Target: plasmid stabilization protein from Spirosomataceae.

Target sequence: MKVEFDESFEKSIKKLKDPKIKAKLIDLIELLEEVNTVQTIPNIKKMQGFQSFYRIRMGDYRVGFELTDPTTILLIMVAHRKEIYRYFP

Starting minibinder sequence: HNLPYGMSYAEWLRRRERSLQGLLDLAGKEGPEEAYEEEDLEDMIAANSQILAEIGRKPDKSPEERELYRIVKRALAALRRMLKRKQAQ

Computed backbone of the complex, before any changes:
Amino acid sequence: MKVEFDESFEKSIKKLKDPKIKAKLIDLIELLEEVNTVQTIPNIKKMQGFQSFYRIRMGDYRVGFELTDPTTILLIMVAHRKEIYRYFP
Amino acid sequence: HNLPYGMSYAEWLRRRERSLQGLLDLAGKEGPEEAYEEEDLEDMIAANSQILAEIGRKPDKSPEERELYRIVKRALAALRRMLKRKQAQ
């Protein structure tokens, strides 16, 4: 699928300090580019009550995104599970 | 004051209200707790409890802050019911 980066996602990356988490995030982005549908993404949940918002579990981190059309993922935020629901969706 | 991830306080208030209204709309449907894992519900409760406390301490709330305070209280009640039902499964 086409992967786009929101400004908030770029800022959330700058707060990441652990290189292992950054490496996991890169692997996840590569997977997102390869898939044809979000249903095949492991550890994904749709944020019910919202039109097209999803979160992916990545250890103690969460990756939040919007599906802006059937083939385009807009990455919004990567954050620790203790922080993400204060700002996302 | 600017919040993390490039978000203004006014934008944050609007996003929180919109997000929590979506959650309340979900809570009025059957089986809303199936939308989330137990740890997501716990993290959402923690995040919204912090928001409630922060807004509640403000002596002269704007109309937007007063509305968010009201909706966060309702959302917390809904989240706690979802968590309780999830734990009973």
């Amino acid at each position: 699928m086409k992967v786009e980066f929101d400004e908030s996602f770029e800022k959330s990356i700058k707060k990441l300090k652990d290189p292992k988490i950054k490496a996991k995030l890169i692997d996840l982005i590569e997977l997102l580019e390869e898939v044809n549908t979000v249903q095949t993404i492991p550890n994904i949940k749709k944020m019910q009550g919202f039109q097209s918002f999803y979160r992916i579990r990545m250890g103690d981190y969460r990756v939040g995104f919007e599906l802006t059309d059937p083939t385009t993922i807009l990455l919004i935020m990567v954050a620790h599970r203790k922080e993400i629901y204060r700002y996302f969706p | 004051h600017n919040l993390p991830y490039g978000m203004s306080y006014a934008e944050w208030l609007r996003r929180r209200e919109r997000s929590l209204q979506g959650l309340l709309d979900l809570a009025g449907k059957e089986g809303p707790e199936e939308a989330y894992e137990e740890e997501d519900l716990e993290d959402m409760i923690a995040a919204n409890s912090q928001i409630l406390a922060e807004i509640g301490r403000k002596p002269d709330k704007s109309p937007e802050e007063r509305e968010l305070y009201r909706i966060v209280k309702r959302a917390l009640a809904a989240l706690r019911r979802m968590l309780k039902r999830k734990q009973a499964q």

None of these binders was made or tested, so all structures and binding effects are computed predictions.

## Trial 1: E39Q

Problem: Binder E39, in helix 2, forms salt bridges with target R62 and R81. I'm tempted to drop E39Q from the panel. Would that mean missing a better predicted binder?

Solution: No, predicted binding is about the same, and the starting design stays. Glutamine hydrogen-bonds to target R62 and still rests against R81, which may make up for the lost charge.

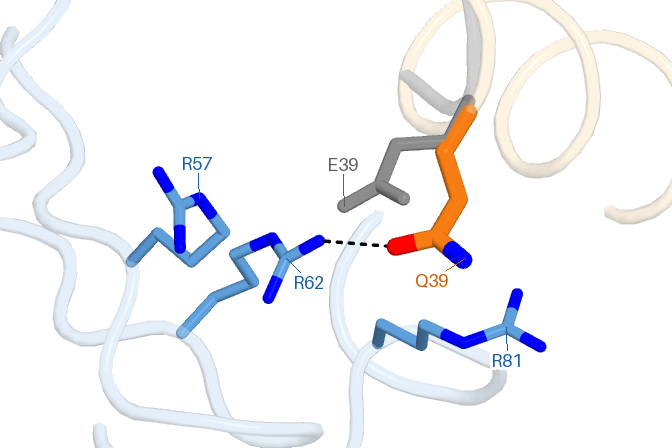
E39Q near target R57, R62 and R81, with the old side chain gray, the new one orange and target residues blue. Only one of the repeated predictions is pictured each time, with dashes for its possible hydrogen bonds; some don't hold up in repeat predictions, and the text doesn't count them.

## Trial 2: Y5W

Problem: Binder Y5, in a loop, lies against target S8, S12, K15, M77 and Y87 and hydrogen-bonds to E83. What consequence does Y5W have for predicted binding?

Solution: It becomes weaker, so Y5 stays. Tryptophan touches target S12, M77, A79 and Y87 but loses S8, K15 and the bond to E83. Tyrosine's smaller ring and hydroxyl probably fit this site better.

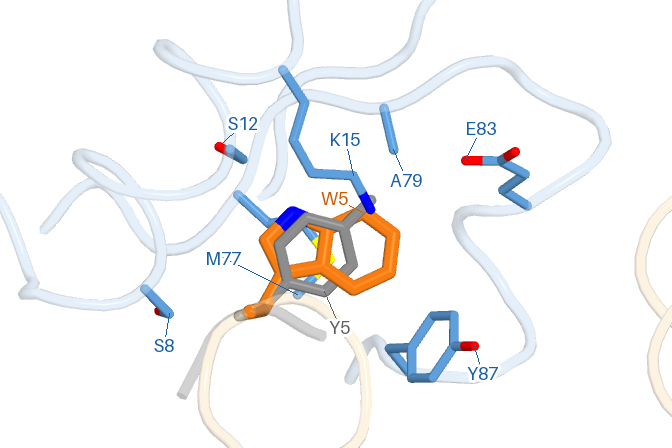
Y5W among target S8, S12, K15, M77, A79, E83 and Y87.

## Trial 3: E39S

Problem: E39S shortens the binder side chain that pairs with target R62 and R81. Is this variant expected to keep, gain or lose binding?

Solution: It is likely to keep it, and E39 remains. Serine hardly reaches either arginine, suggesting that these salt bridges add little overall.

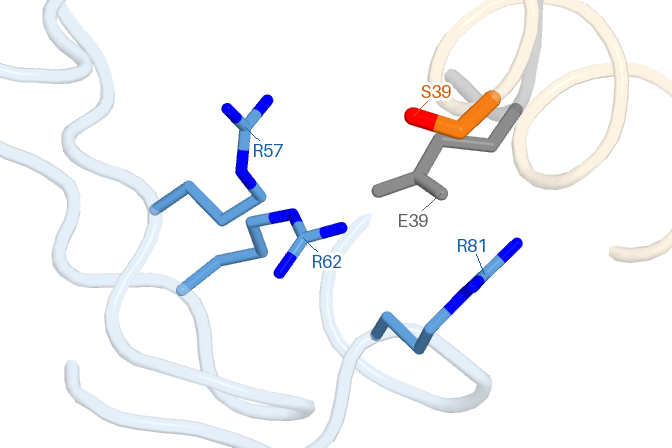
E39S near target R57, R62 and R81.

## Trial 4: G6N/R16Q/R18Q/A35S

Problem: In binder helix 1, R16 hydrogen-bonds to the backbone of target R86, Y87 and P89, while R18 has no lasting contact. In the binder's loops, G6 grazes target K11 and A35 touches Q48. Is predicted binding lost with G6N/R16Q/R18Q/A35S?

Solution: Yes, it declines sharply, and the set is discarded. Binder N6 hydrogen-bonds to target E7 and K11, Q18 brushes F50, and S35 still touches Q48. Binder Q16 keeps only the backbone bond to target R86, making it a suspect, though this trial cannot separate the mutations.

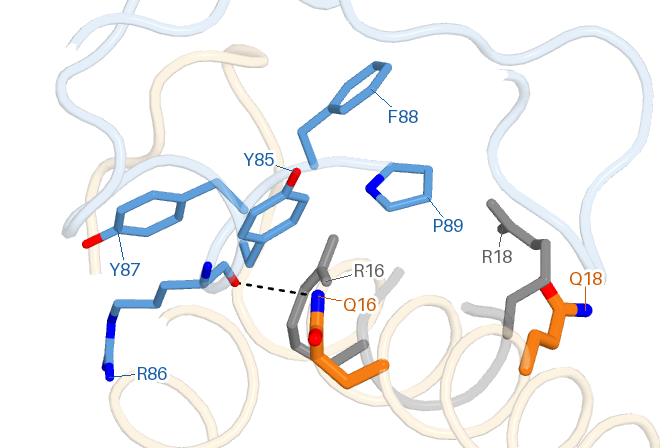
R16Q and R18Q, with target Y85, R86, Y87, F88 and P89.

## Trial 5: R16Q

Problem: Besides its backbone bonds, binder R16 presses against target R86 and Y87. Can you tell me whether R16Q alone improves or worsens predicted binding?

Solution: It worsens it greatly, so R16 stays. Glutamine only skims target Y85, R86 and Y87. It probably lacks the reach and the hydrogen-bond donors that let arginine hold several backbone oxygens at once.

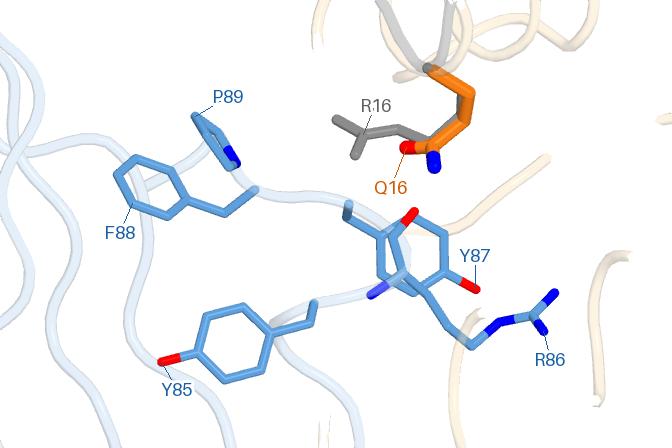
R16Q beside target Y85, R86, Y87, F88 and P89.

## Trial 6: G22K

Problem: Binder G22, in helix 1, makes only faint contact with target G49. I'd welcome your opinion on whether G22K pushes predicted affinity up or down.

Solution: Up, and this becomes the best design so far. Lysine lies against target F50, and binder Y36 gains packing against target Q48. A side chain here probably covers surface that glycine leaves bare, and replacing glycine may also steady the helix.

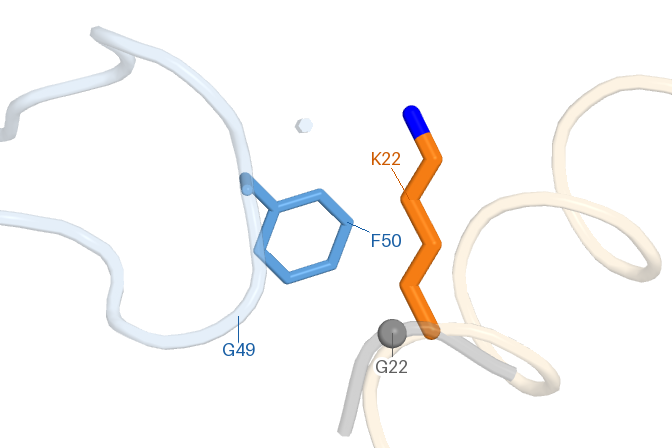
G22K beside target G49 and F50.

## Trial 7: P4G/Y36F/D43R/I51T

Problem: In the binder's loops, P4 touches target Y87, while Y36 touches M47 and Q48 and hydrogen-bonds to the Q48 backbone. In helix 2, D43 pairs with target R81 and I51 rests on R86. Would dropping P4G/Y36F/D43R/I51T mean missing a better predicted binder?

Solution: No, drop it; predicted binding falls steeply. Binder G4 and F36 hardly touch the target, and R43 brings a positive charge close to target R81. Binder E37 also loses a salt bridge to target R57. Repulsion and lost packing plausibly outweigh new hydrogen bonds from binder T51 and Q50 to target R86, but no single mutation can be blamed.

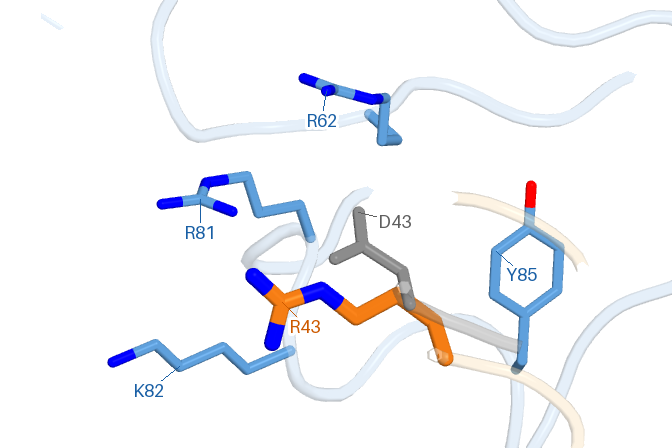
D43R near target R62, R81, K82 and Y85.

## Trial 8: E54Y

Problem: Binder E54, in helix 2, forms a salt bridge with target R86. What does E54Y do to predicted binding?

Solution: Binding is predicted to weaken, so E54 stays. Tyrosine finds no stable contact, and binder I51 loses its packing against target R86. The bulky ring may disturb that neighboring contact, so the missing salt bridge need not be the cause.

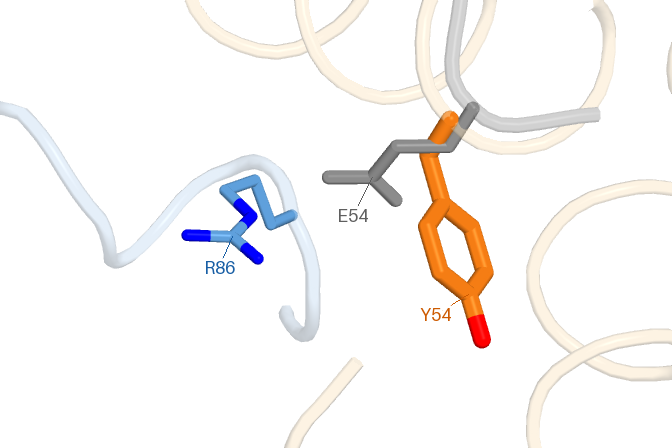
E54Y near target R86.

## Trial 9: R16W

Problem: R16W replaces the binder arginine that holds the backbone of target R86, Y87 and P89. Is the variant expected to keep, gain or lose binding?

Solution: It is likely to lose a great deal, and is set aside. The model cannot place this binder reliably, so its contacts are unknown. Presumably a rigid ring cannot reproduce arginine's hydrogen bonds.

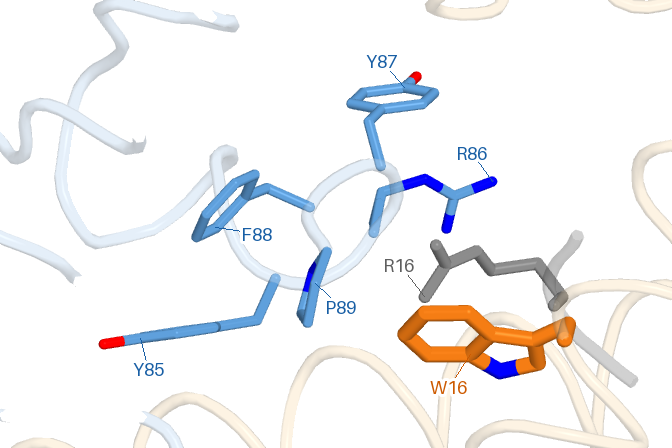
R16W, with target Y85, R86, Y87, F88 and P89.

## Trial 10: S19T

Problem: Binder S19, in helix 1, touches target F50 and hydrogen-bonds to the P89 backbone. Is predicted binding lost with S19T?

Solution: No, it is preserved, and the best design so far keeps S19. Threonine makes the same contacts, probably because it too offers a hydroxyl on a short side chain.

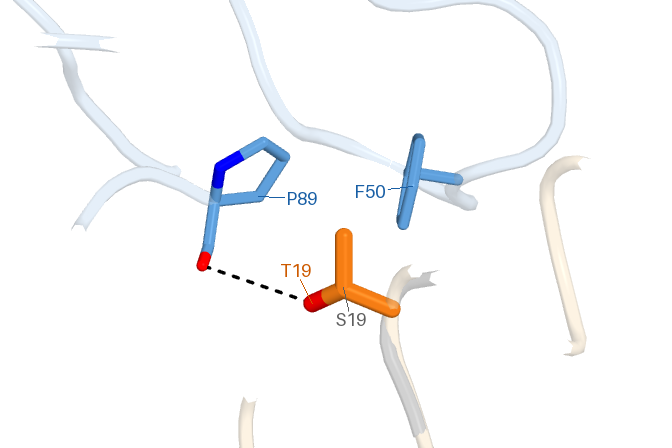
S19T beside target F50 and P89.

## Trial 11: Y5F/R16M/D43N/I51Y

Problem: Binder Y5 hydrogen-bonds to target E83, R16 holds the target backbone, D43 pairs with target R81, and I51 touches target R86. Does Y5F/R16M/D43N/I51Y improve or worsen predicted binding?

Solution: It worsens it severely and is not kept. No trustworthy bound arrangement emerges. Losing binder R16 may be enough, given the earlier trials, but the tyrosine hydroxyl and aspartate charge disappear too.

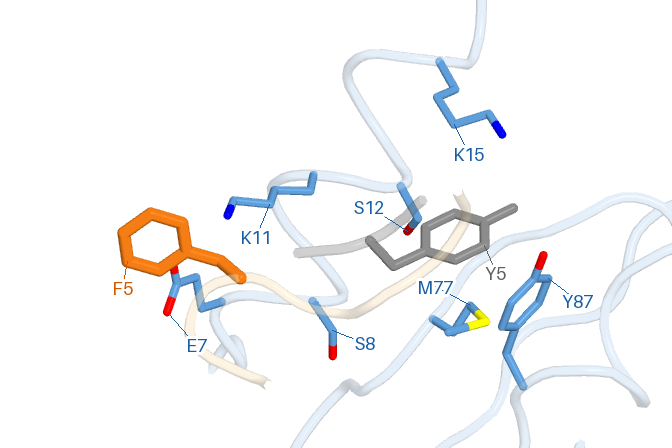
Y5F, with the variant laid onto the earlier design's pose, among target E7, S8, K11, S12, K15, M77 and Y87.

## Trial 12: Q50E

Problem: Binder Q50, in helix 2, just brushes target R86. Would you expect Q50E to push affinity up or down?

Solution: Neither direction, the prediction suggests, so Q50 stays. Glutamate forms a salt bridge with target R86, but binder A47 loses its packing against that residue. The two effects may cancel.

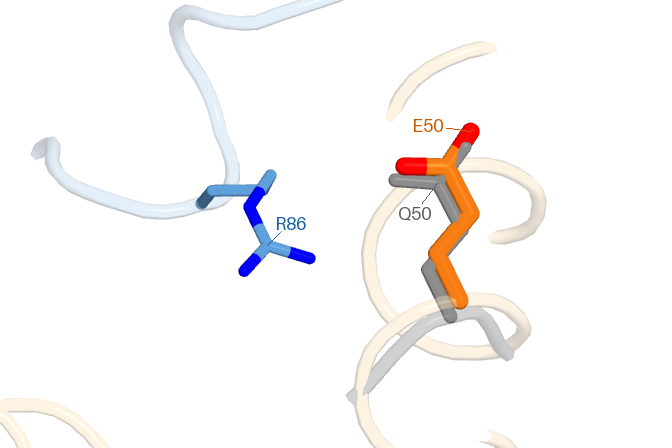
Q50E near target R86.

## Trial 13: S19T/L26Y/E30P/A35G

Problem: Binder S19 contacts target F50 and P89. Binder L26, in helix 1, and A35 both touch target Q48, while the binder's loop residue E30 has no regular partner. If I drop S19T/L26Y/E30P/A35G, do I miss a better predicted binder?

Solution: Yes, keep it; predicted binding improves, making this the best design so far. Binder T19 adds packing against target P89, and Y26 spans target Q48 and G49. Binder P30 stays clear of the target, and G35 only grazes target K46 and Q48. Broader packing or a reshaped loop could explain the gain, which belongs to the set as a whole.

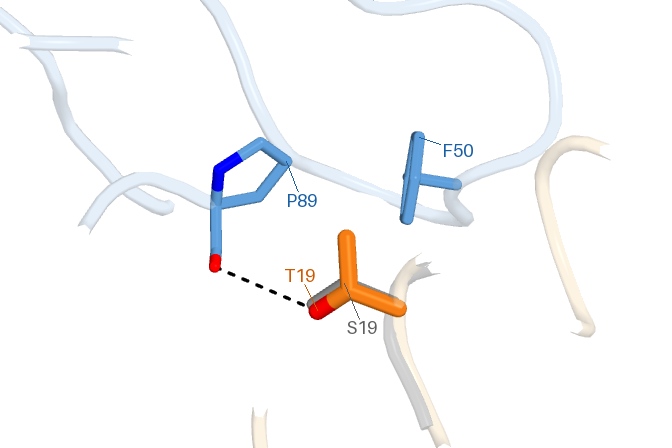
S19T with target F50 and P89.

## Trial 14: K22T

Problem: Binder K22 lies against target F50. What consequence does K22T have for predicted binding?

Solution: Essentially none, and K22 is retained. Threonine also touches target F50, though binder Y5 loses contact with target S8. The earlier gain over glycine therefore seems to need neither lysine's charge nor its length.

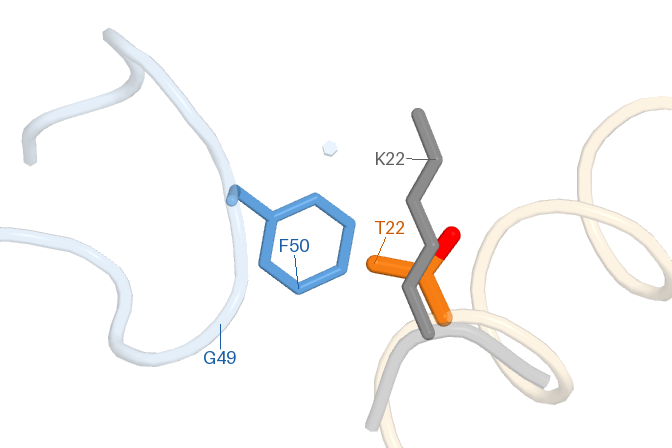
K22T beside target G49 and F50.

## Trial 15: Y26E/D43E/Q50N/E54I

Problem: Binder Y26 covers target Q48 and G49, and D43 pairs with target R81. Binder Q50 grazes target R86, and E54 forms a salt bridge with it. Should Y26E/D43E/Q50N/E54I be expected to keep, gain or lose binding?

Solution: It is likely to lose heavily, and is discarded. Binder E26 and N50 keep similar contacts, and E43 retains the salt bridge while also touching target K82. Binder I54 has no lasting contact, Y36 loses target M47, and D40 gains a salt bridge to target R62. These modest shifts do not explain so large a drop.

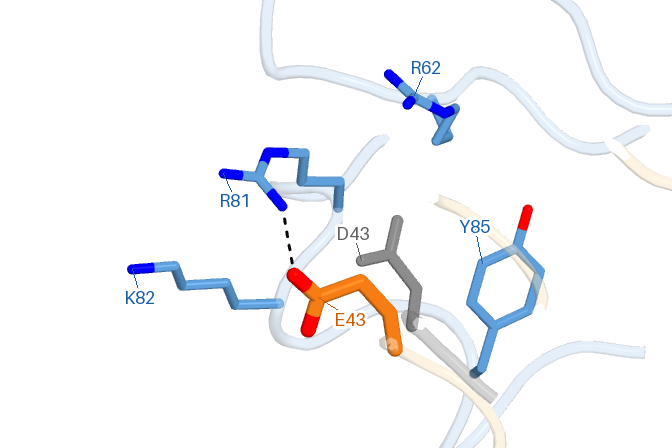
D43E near target R62, R81, K82 and Y85.

## Trial 16: T19S

Problem: Binder T19 touches target F50 and P89 and hydrogen-bonds to the P89 backbone. Is predicted binding lost with T19S?

Solution: No, it holds about level, and T19 stays. Serine gives up the packing against target P89 but keeps the other contacts. Threonine's extra methyl apparently matters little, so the gain in trial 13 probably comes from the other mutations.

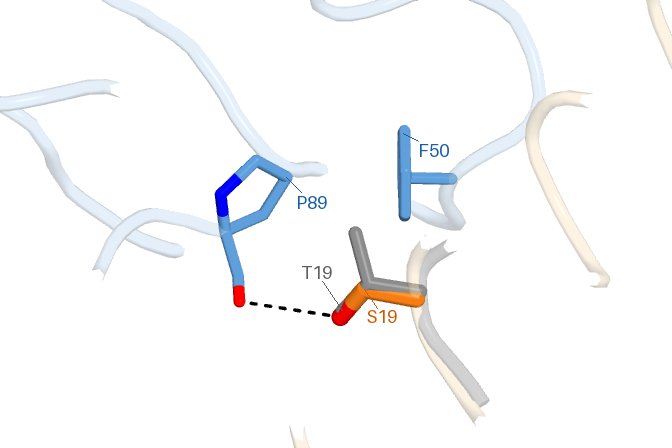
T19S beside target F50 and P89.

## Trial 17: E54V

Problem: E54V replaces the binder glutamate paired with target R86. Does it improve or worsen predicted binding?

Solution: Neither; it looks neutral, and E54 remains. Valine makes no persistent target contact, so the salt bridge seems dispensable. The decline with E54Y more likely reflects tyrosine's bulk and the loss of binder I51's packing.

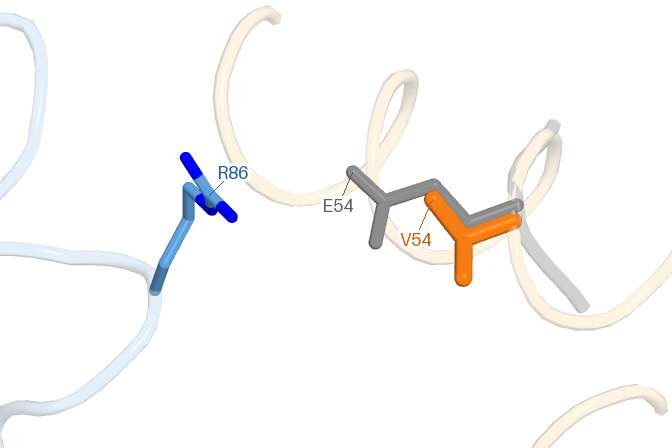
E54V near target R86.

## What the predictions favor

The best design overall comes from trial 13 and carries S19T/G22K/L26Y/E30P/A35G. Its modelled interface is confident, and it is predicted to bind far better than the starting design.

Final sequence: HNLPYGMSYAEWLRRRERTLQKLLDYAGKPGPEEGYEEEDLEDMIAANSQILAEIGRKPDKSPEERELYRIVKRALAALRRMLKRKQAQ

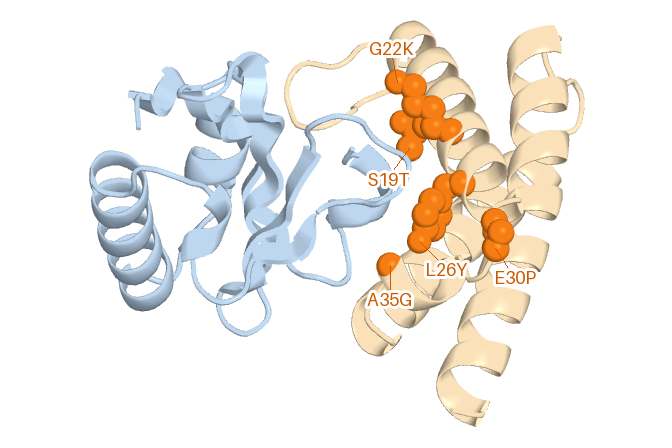
The final complex, with the target pale blue, the binder pale orange and side chains that differ from the start as orange spheres.

The predictions most clearly favor arginine at binder position 16, bonding to the backbone of target R86, Y87 and P89. They also prefer tyrosine to tryptophan at binder position 5, where it touches target M77 and Y87 and bonds to E83.

Beside target F50, serine or threonine suits binder position 19, and a side chain such as lysine or threonine is favored over glycine at 22. Binder Y26, on target Q48 and G49, is supported only together with P30 and G35.

Binder E37, D40 and D43 face target arginines R55, R57 and R81, so acidic side chains look suitable, although none is varied alone. Binder W12, Y36, M44, A47 and I51 supply further packing, likewise without individual trials. The charges at binder positions 39 and 54 appear optional, and adding one at 50 brings no predicted gain.

The predictions argue against replacing binder R16, enlarging Y5 to tryptophan or putting tyrosine at 54 and, more tentatively, against placing a positive charge beside target R81.